# Design review: a minibinder against archaeal thioredoxin

The target is thioredoxin from Archaea.

Target sequence: MSSPEATSAPIHVESSDHLDELITDHEVVLVDYHAEWCGPCKMLEPTVEEIAEETDAVVAKVDIDELQELARSQQIRSVPTLQFYAHGEQLKEVIGVQSKEDLVDIIDAAA

Starting binder sequence: QDWYVYQEEGVYIIYLRLDKGVAELIYIKDENGPSLILIYDGETYEGEEAIEKLRELLEEENKERAFEEIMEFLAEQ

Backbone model:
């Protein structure tokens, strides 16, 4: 019996099962699909780090090169892609770099 | 998947995921019309040369379908 992962920092997703556990075990999850070669993804990093630190949302980072089947199954064509889950269900998907304020507004509405 | 896109108003960056590395195809659509730039291995190719190089890189890795998909995507923008 393992505890849900507590977080004040983004969590590196290791597998589809790991992501499923995060989405199931936490009330609000922000999933950040990214890649090392993606400049805009690097621009977004400080923002998602602040969200993990400052909100109750769990931030889950999926490296699309590491988890190619997961990215394909989610039909990820754009990077970065951010998906918001609340109570195990996907509520919203946004594409590209977003302001911290906009992301927090979505998280607050999901809570 | 062989390519991914970043986009914002009027600017599209297509990242080609090649076995040999990542190439960037930058498509800018503004009041002067479209501009196309390919960046790969420190070299820059513009316009028709960008298209020729894009095709060459993808054909070398047997990814001709990706070339067709990218050209169709850009045509829709």
């Amino acid at each position: 019996m393992s505890s849900p992962e507590a977080t004040s920092a983004p969590i590196h997703v290791e597998s589809s099962d790991h992501l499923d556990e995060l989405i199931t075990d936490h009330e609000v999850v922000l999933v950040d699909y990214h890649a090392e070669w993606c400049g805009p993804c690097k621009m977004l990093e400080p923002t998602v780090e602040e969200i993990a630190e400052e909100t109750d949302a769990v931030v889950a980072k999926v490296d699309i090169d590491e988890l190619q089947e997961l990215a394909r199954s989610q039909q990820i064509r754009s990077v970065p892609t951010l998906q918001f889950y609340a109570h195990g269900e996907q509520l919203k998907e946004v594409i590209g770099v977003q302001s911290k304020e906009d992301l927090v507004d979505i998280i607050d509405a999901a809570a | 998947q062989d390519w991914y896109v970043y986009q914002e108003e009027g600017v599209y960056i297509i990242y080609l995921r090649l076995d040999k590395g990542v190439a960037e195809l930058i498509y800018i659509k503004d009041e002067n019309g479209p501009s196309l730039i390919l960046i790969y291995d420190g070299e820059t190719y513009e316009g028709e040369e960008a298209i020729e190089k894009l095709r060459e890189l993808l054909e070398e890795e047997n990814k001709e379908r990706a070339f067709e998909e990218i050209m169709e995507f850009l045509a829709e923008q």

Every structure and binding effect described here is a computational prediction, not a measurement.

## 1. W3->Y/R17->N

The mutant W3->Y/R17->N is predicted to be deleterious relative to the starting design, which remains the template. In that design, binder W3 on strand 1 lies against target R77, while binder R17 on strand 2 touches target W37 and forms a salt bridge with target D65. The mutant cannot be placed reliably on the target. Asparagine is short and uncharged, and tyrosine offers less ring surface than tryptophan, so either substitution could be responsible.

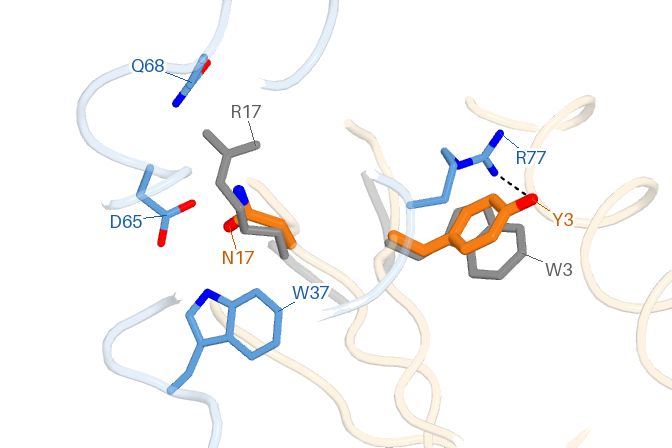
Binder W3->Y and R17->N are shown with target W37, D65, Q68 and R77, with old side chains in gray, new ones in orange and target residues in blue. Here and below, any dashes link polar atoms that lie close in one sampled model; the description keeps to bonds found in a majority of the models.

## 2. E76->A

E76->A is predicted to be neutral and is not carried forward. Binder position 76, in helix 2, makes no lasting contact with the target as either glutamate or alanine, which probably explains why removing the charge matters so little.

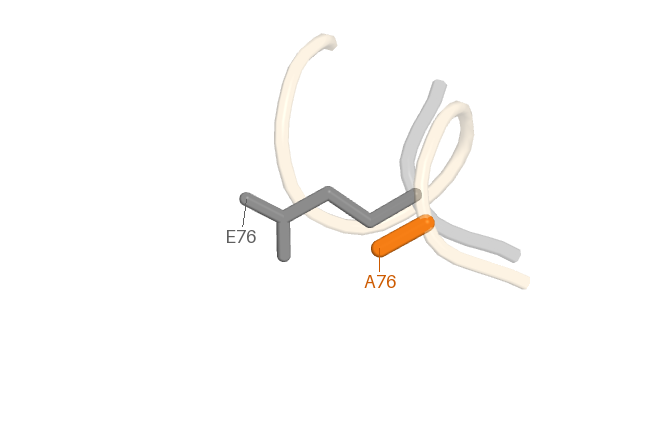
Binder E76->A is shown with no target residue close enough to draw.

## 3. E9->P

With E9->P the modelled interaction gets stronger, and this mutant becomes the template. Neither residue at this binder loop position engages the target steadily, but contacts appear elsewhere. Binder Q7 gains a hydrogen bond to target S78, binder Y15 reaches target V79, and binder E69 forms a salt bridge with target R77. Proline restricts the backbone, so it may hold the loop after strand 1 in a shape that presents the binding surface better.

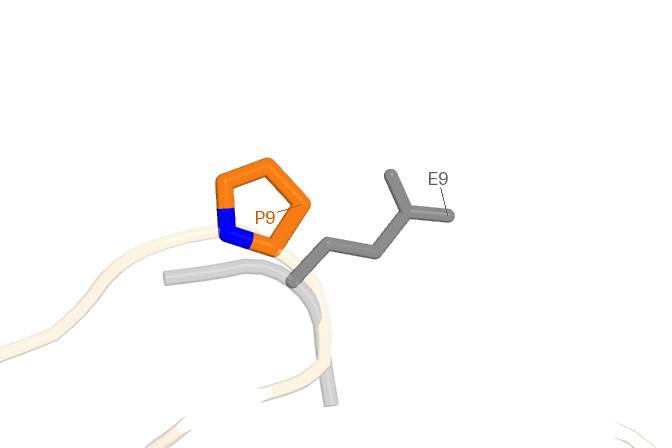
The close-up shows binder E9->P, with no target residue in drawing range.

## 4. Q7->D/L74->I

Q7->D/L74->I is predicted to be strongly deleterious and is dropped. In the template, binder Q7 on strand 1 hydrogen-bonds to target S78 and rests against target I95, whereas binder L74 in helix 2 has no stable target contact. The mutant has no dependable bound arrangement. Aspartate may be too short for the hydrogen bond and poorly suited to a hydrophobic neighbour, though a β-branched isoleucine could also unsettle the helix.

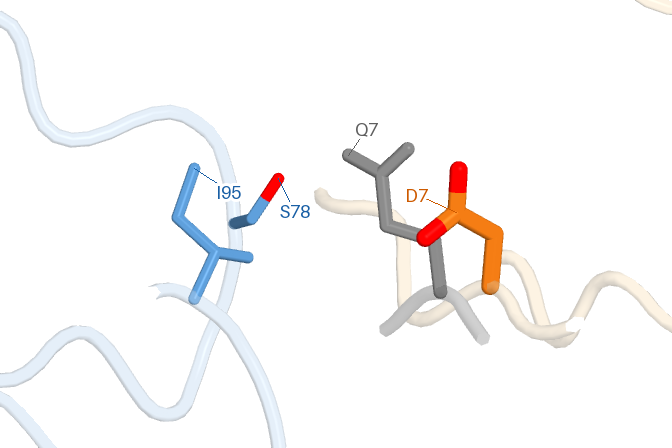
Binder Q7->D is shown beside target S78 and I95.

## 5. Y4->Q/E69->R

The modelled interaction gets much weaker with Y4->Q/E69->R, so the template stays. Binder Y4 on strand 1 normally sits among target W37, I64, I76, R77 and V79, and binder E69 in helix 2 pairs with target R77. How the mutant would dock is uncertain. Glutamine lacks a ring to cover this largely hydrophobic patch, and arginine would face a like charge, so both plausibly contribute.

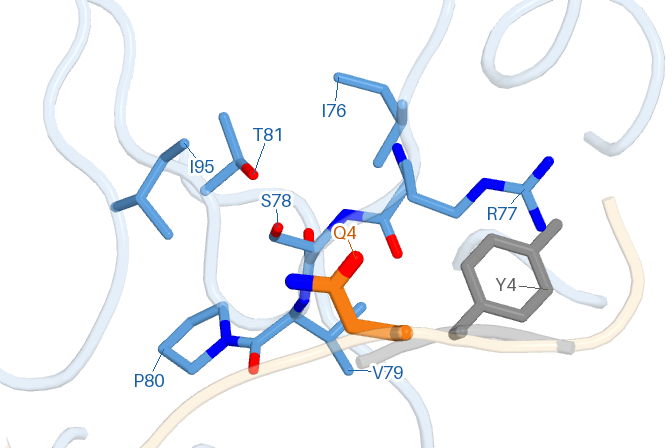
Binder Y4->Q is laid onto the earlier design's pose, with target residues including I76, R77, S78 and V79.

## 6. Q1->M/Y15->K

Q1->M/Y15->K weakens the modelled interaction and is not kept. At the binder's N-terminus, Q1 only grazes target R72, I76 and R77, and methionine only brushes R77. On strand 2, binder Y15 covers target W37, C38 and V79, of which lysine retains just W37.

Strand 1 contacts also shift. Binder Y6 picks up target W37, C38 and V79 but leaves target G96, binder Y4 loses target V79, and binder Q7 loses its hydrogen bond to target S78. Binder Y6 may be moving into space vacated by the ring at position 15, at a cost to its neighbours, although the two substitutions are not tested separately.

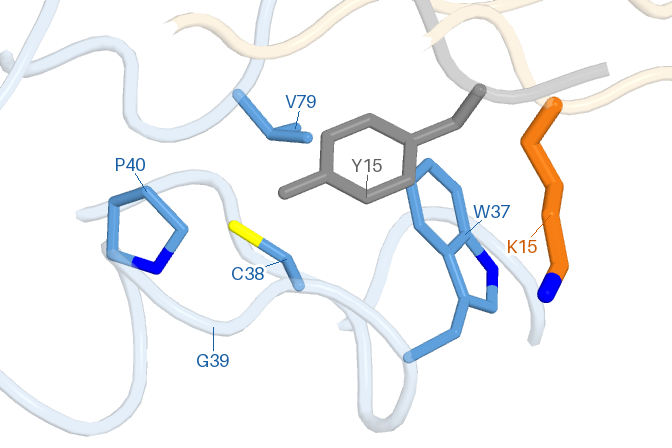
Binder Y15->K is shown with target W37, C38, G39, P40 and V79.

## 7. Q7->N/E69->R

For Q7->N/E69->R the prediction is strongly deleterious, and the template is unchanged. The template's contacts from binder Q7 to target S78 and I95, and from binder E69 to target R77, cannot be traced in the mutant, whose placement is unreliable. Asparagine keeps the amide but shortens its reach. The charge reversal is shared with mutant 5, which fits repulsion from target R77, but each time another interface residue changes too.

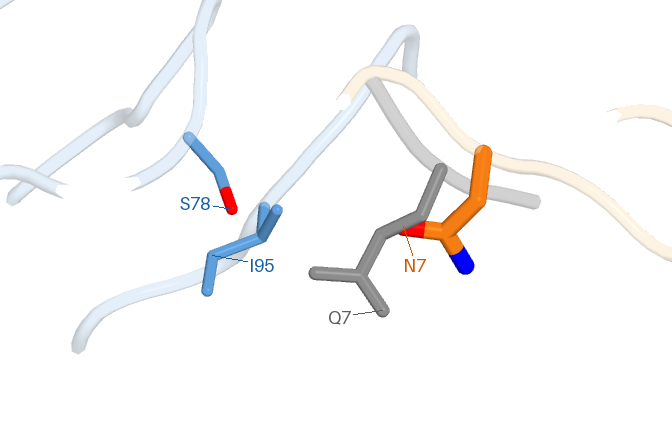
Binder Q7->N appears next to target S78 and I95.

## 8. Y4->W/R17->D

Y4->W/R17->D makes the modelled interaction far weaker and is set aside. No well-defined complex emerges. Tryptophan is aromatic but may be too bulky for the space binder Y4 occupies among target W37, I64 and V79. Aspartate in place of binder R17 would turn the salt bridge with target D65 into a meeting of negative charges.

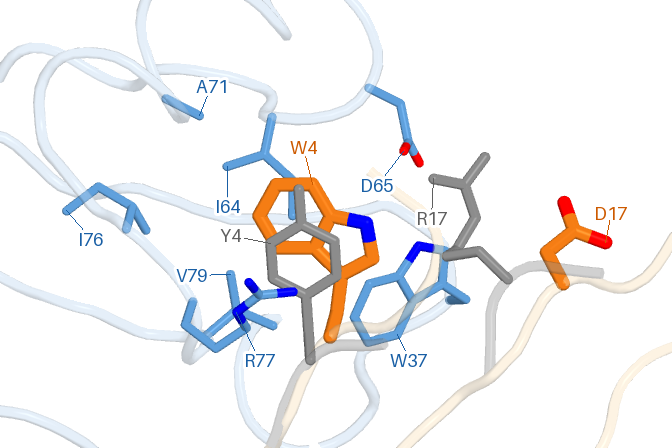
Binder Y4->W and R17->D are shown with target residues including W37, I64, D65 and V79.

## 9. Y4->R/V22->L

Y4->R/V22->L is predicted to be highly deleterious, leaving the template in place. Binder Y4 and binder V22, on strand 3, both lean on target W37 in the template, and the mutant finds no convincing position. Arginine would bring a positive charge into a hydrophobic patch beside target R77, and the larger leucine may crowd target W37. Their separate effects are unknown.

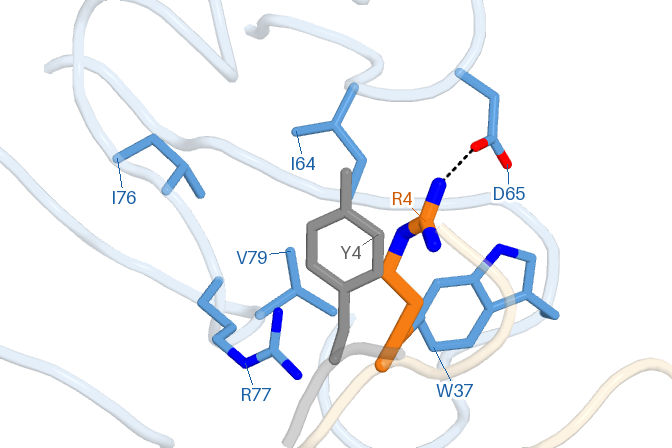
Binder Y4->R is shown among target W37, I64, D65, I76, R77 and V79.

## 10. D19->P/E76->A

D19->P/E76->A is predicted to be beneficial, and both substitutions enter the template. Neither binder position holds a target contact before or after. Elsewhere, binder Y6 loses its contact with target G96, and binder R17 no longer touches target W37, so the contacts do not explain the gain. Because E76->A alone is neutral on the starting design, the proline is the likelier cause, perhaps by stiffening the loop between strands 2 and 3.

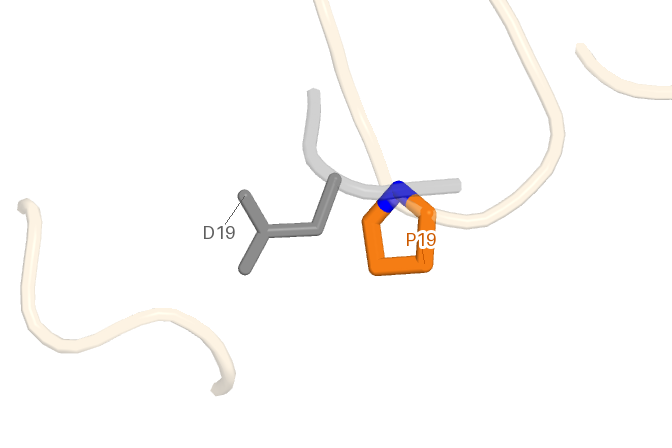
Binder D19->P is shown without target residues, as none lies near enough.

## 11. Y4->F/R17->F

The modelled interaction gets weaker with Y4->F/R17->F, and neither substitution is kept. Binder F4 preserves the tyrosine's contacts with target W37, I64, R77 and V79 but loses target I76. Binder F17 settles against target W37 and gives up the salt bridge to target D65. The added hydrophobic contact apparently does not make up for the missing charge, the missing hydroxyl, or both.

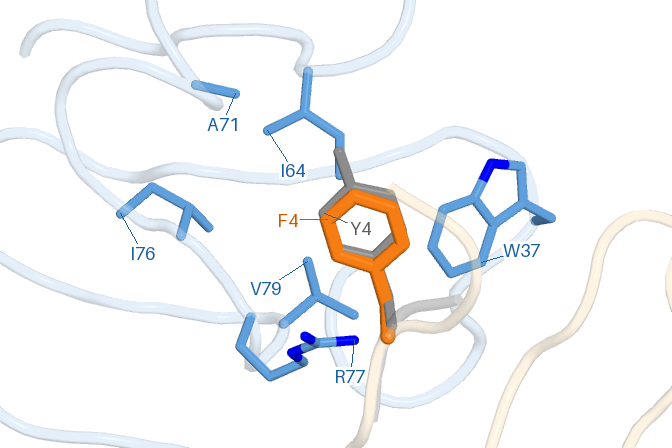
Binder Y4->F is shown with target W37, I64, A71, I76, R77 and V79.

## 12. W3->E/V5->Q

A strongly deleterious effect is predicted for W3->E/V5->Q, so the template stands. There, binder W3 lies along target R77 and makes a backbone hydrogen bond to it. Binder V5 pairs backbone to backbone with target R77 and V79 and touches target R77 and S78. The mutant yields no trustworthy complex, even though glutamate could in principle attract the arginine. Both new residues are polar and less inclined to form β-strands, which may undermine packing and backbone pairing together.

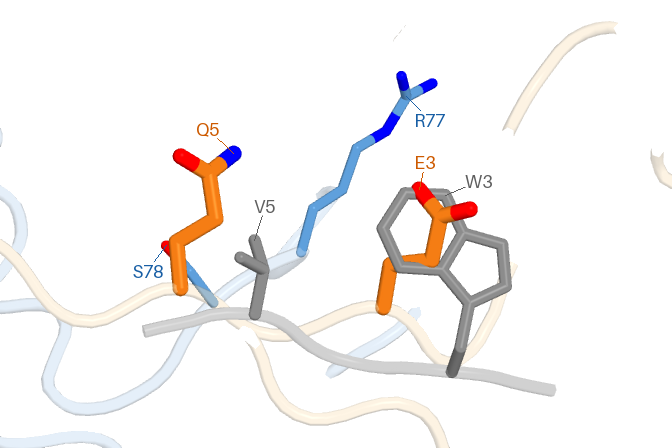
Binder W3->E and V5->Q are shown against target R77 and S78.

## 13. V5->M

V5->M is predicted to be deleterious and is not adopted. Binder M5 keeps the backbone hydrogen bonds to target R77 and V79 and the packing against target R77 and S78, but binder Y15 loses its contact with target V79. The β-branched valine probably supports the strand's geometry better than an unbranched, flexible side chain, a reading that also fits the glutamine in mutant 12.

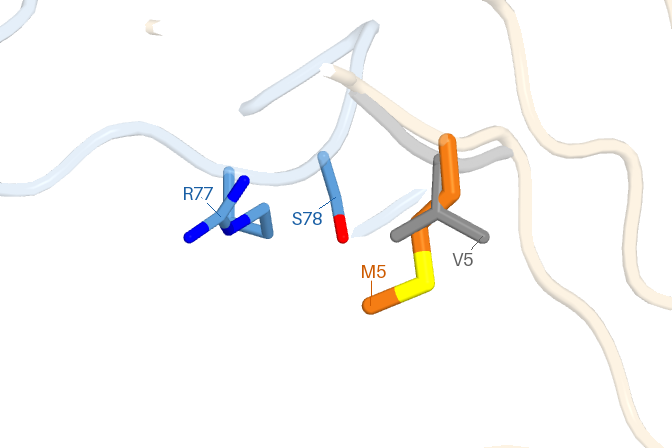
Binder V5->M is shown beside target R77 and S78.

## 14. Y6->F/L58->A

Y6->F/L58->A strengthens the modelled interaction and becomes the template. On strand 1, binder Y6 contacts target P40 and P80, whereas F6 contacts target P40 and G96. Binder position 58, in helix 1, has no persistent target contact as leucine or alanine. Losing the hydroxyl may let the ring sit more comfortably on this proline and glycine surface, but an effect of alanine on the binder's fold cannot be excluded.

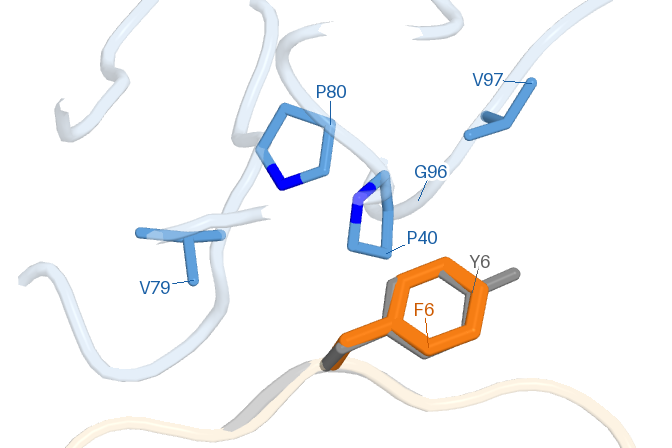
Binder Y6->F is shown with target P40, V79, P80, G96 and V97.

## 15. F6->I/E69->D

With F6->I/E69->D the modelled interaction becomes much weaker, and the template is retained. The mutant's binding geometry is unresolved. Isoleucine lacks the flat face that binder F6 lays on target P40 and G96. Aspartate keeps the charge of binder E69 but may fall short of target R77. Conserving hydrophobicity and charge thus appears insufficient when shape and length change.

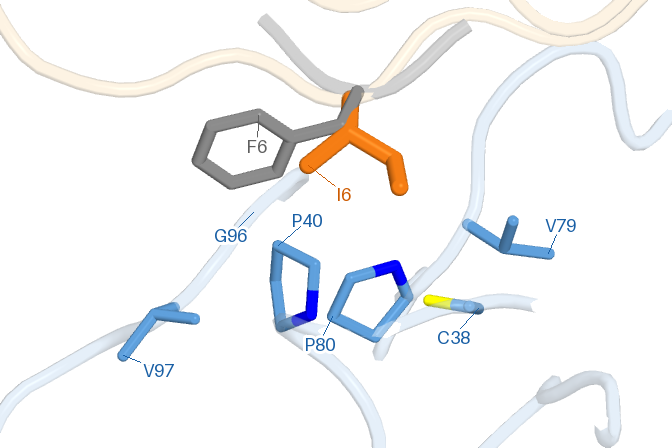
Binder F6->I is shown with target C38, P40, V79, P80, G96 and V97.

## 16. Q7->E/A58->L

Q7->E/A58->L is predicted to be deleterious and is not carried forward. Binder E7 keeps glutamine's hydrogen bond to target S78 and its contact with target I95. The restored binder L58, like alanine, has no regular target contact, while binder F6 loses target G96. A charge beside target I95 may be costly, or leucine may undo a benefit of alanine in mutant 14, and this pair cannot distinguish the two.

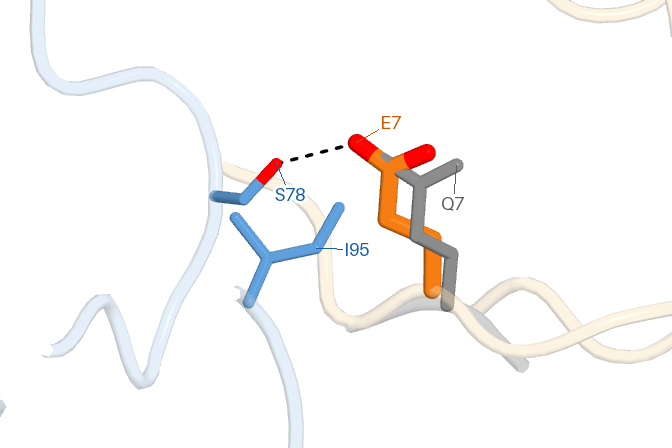
Binder Q7->E is shown next to target S78 and I95.

## The resulting design and what the target wants

The best design is mutant 14, which carries E9->P/D19->P/E76->A/Y6->F/L58->A. Its modelled interaction is far stronger than that of the starting design, and its interface is predicted with confidence.

Final binder sequence: QDWYVFQEPGVYIIYLRLPKGVAELIYIKDENGPSLILIYDGETYEGEEAIEKLRELAEEENKERAFEEIMEFLAAQ

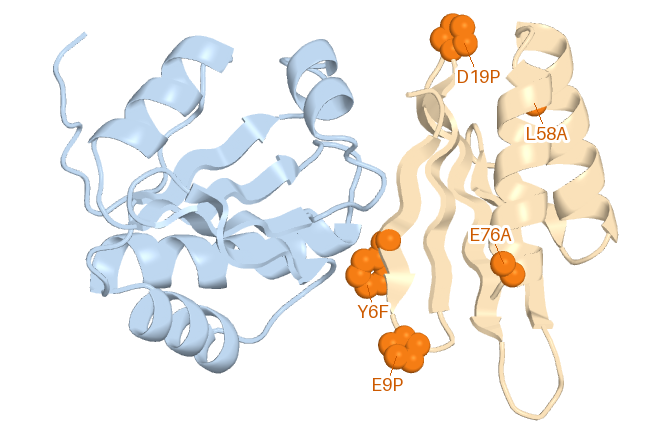
The whole final complex is shown with the target in pale blue, the binder in pale orange and side chains that differ from the start as orange spheres.

The predictions favor a binder whose strand 1 pairs with the backbone of the target loop from R77 to V79. Along that strand they prefer tryptophan at position 3 against target R77, tyrosine at 4 in the patch around target W37, I64 and V79, and valine at 5 for the backbone pairing. Phenylalanine at 6 suits target P40 and G96, and a neutral glutamine at 7 reaches target S78 and I95.

Beyond that strand, they favor an aromatic residue at binder position 15 and a compact hydrophobic one at 22, both against target W37. Salt bridges from binder R17 to target D65 and from binder E69 to target R77 complete the interface. Proline is favored in the binder's loops at position 9, and probably at 19, without any steady target contact.

The predictions disfavor mutants that replace the interface rings with charged, polar or aliphatic side chains, enlarge position 4, put a long flexible residue at 5, shorten or charge position 7, or remove, reverse or shorten the salt-bridging side chains. Most of these warnings come from paired substitutions, so they are firmer for the combinations than for any single position.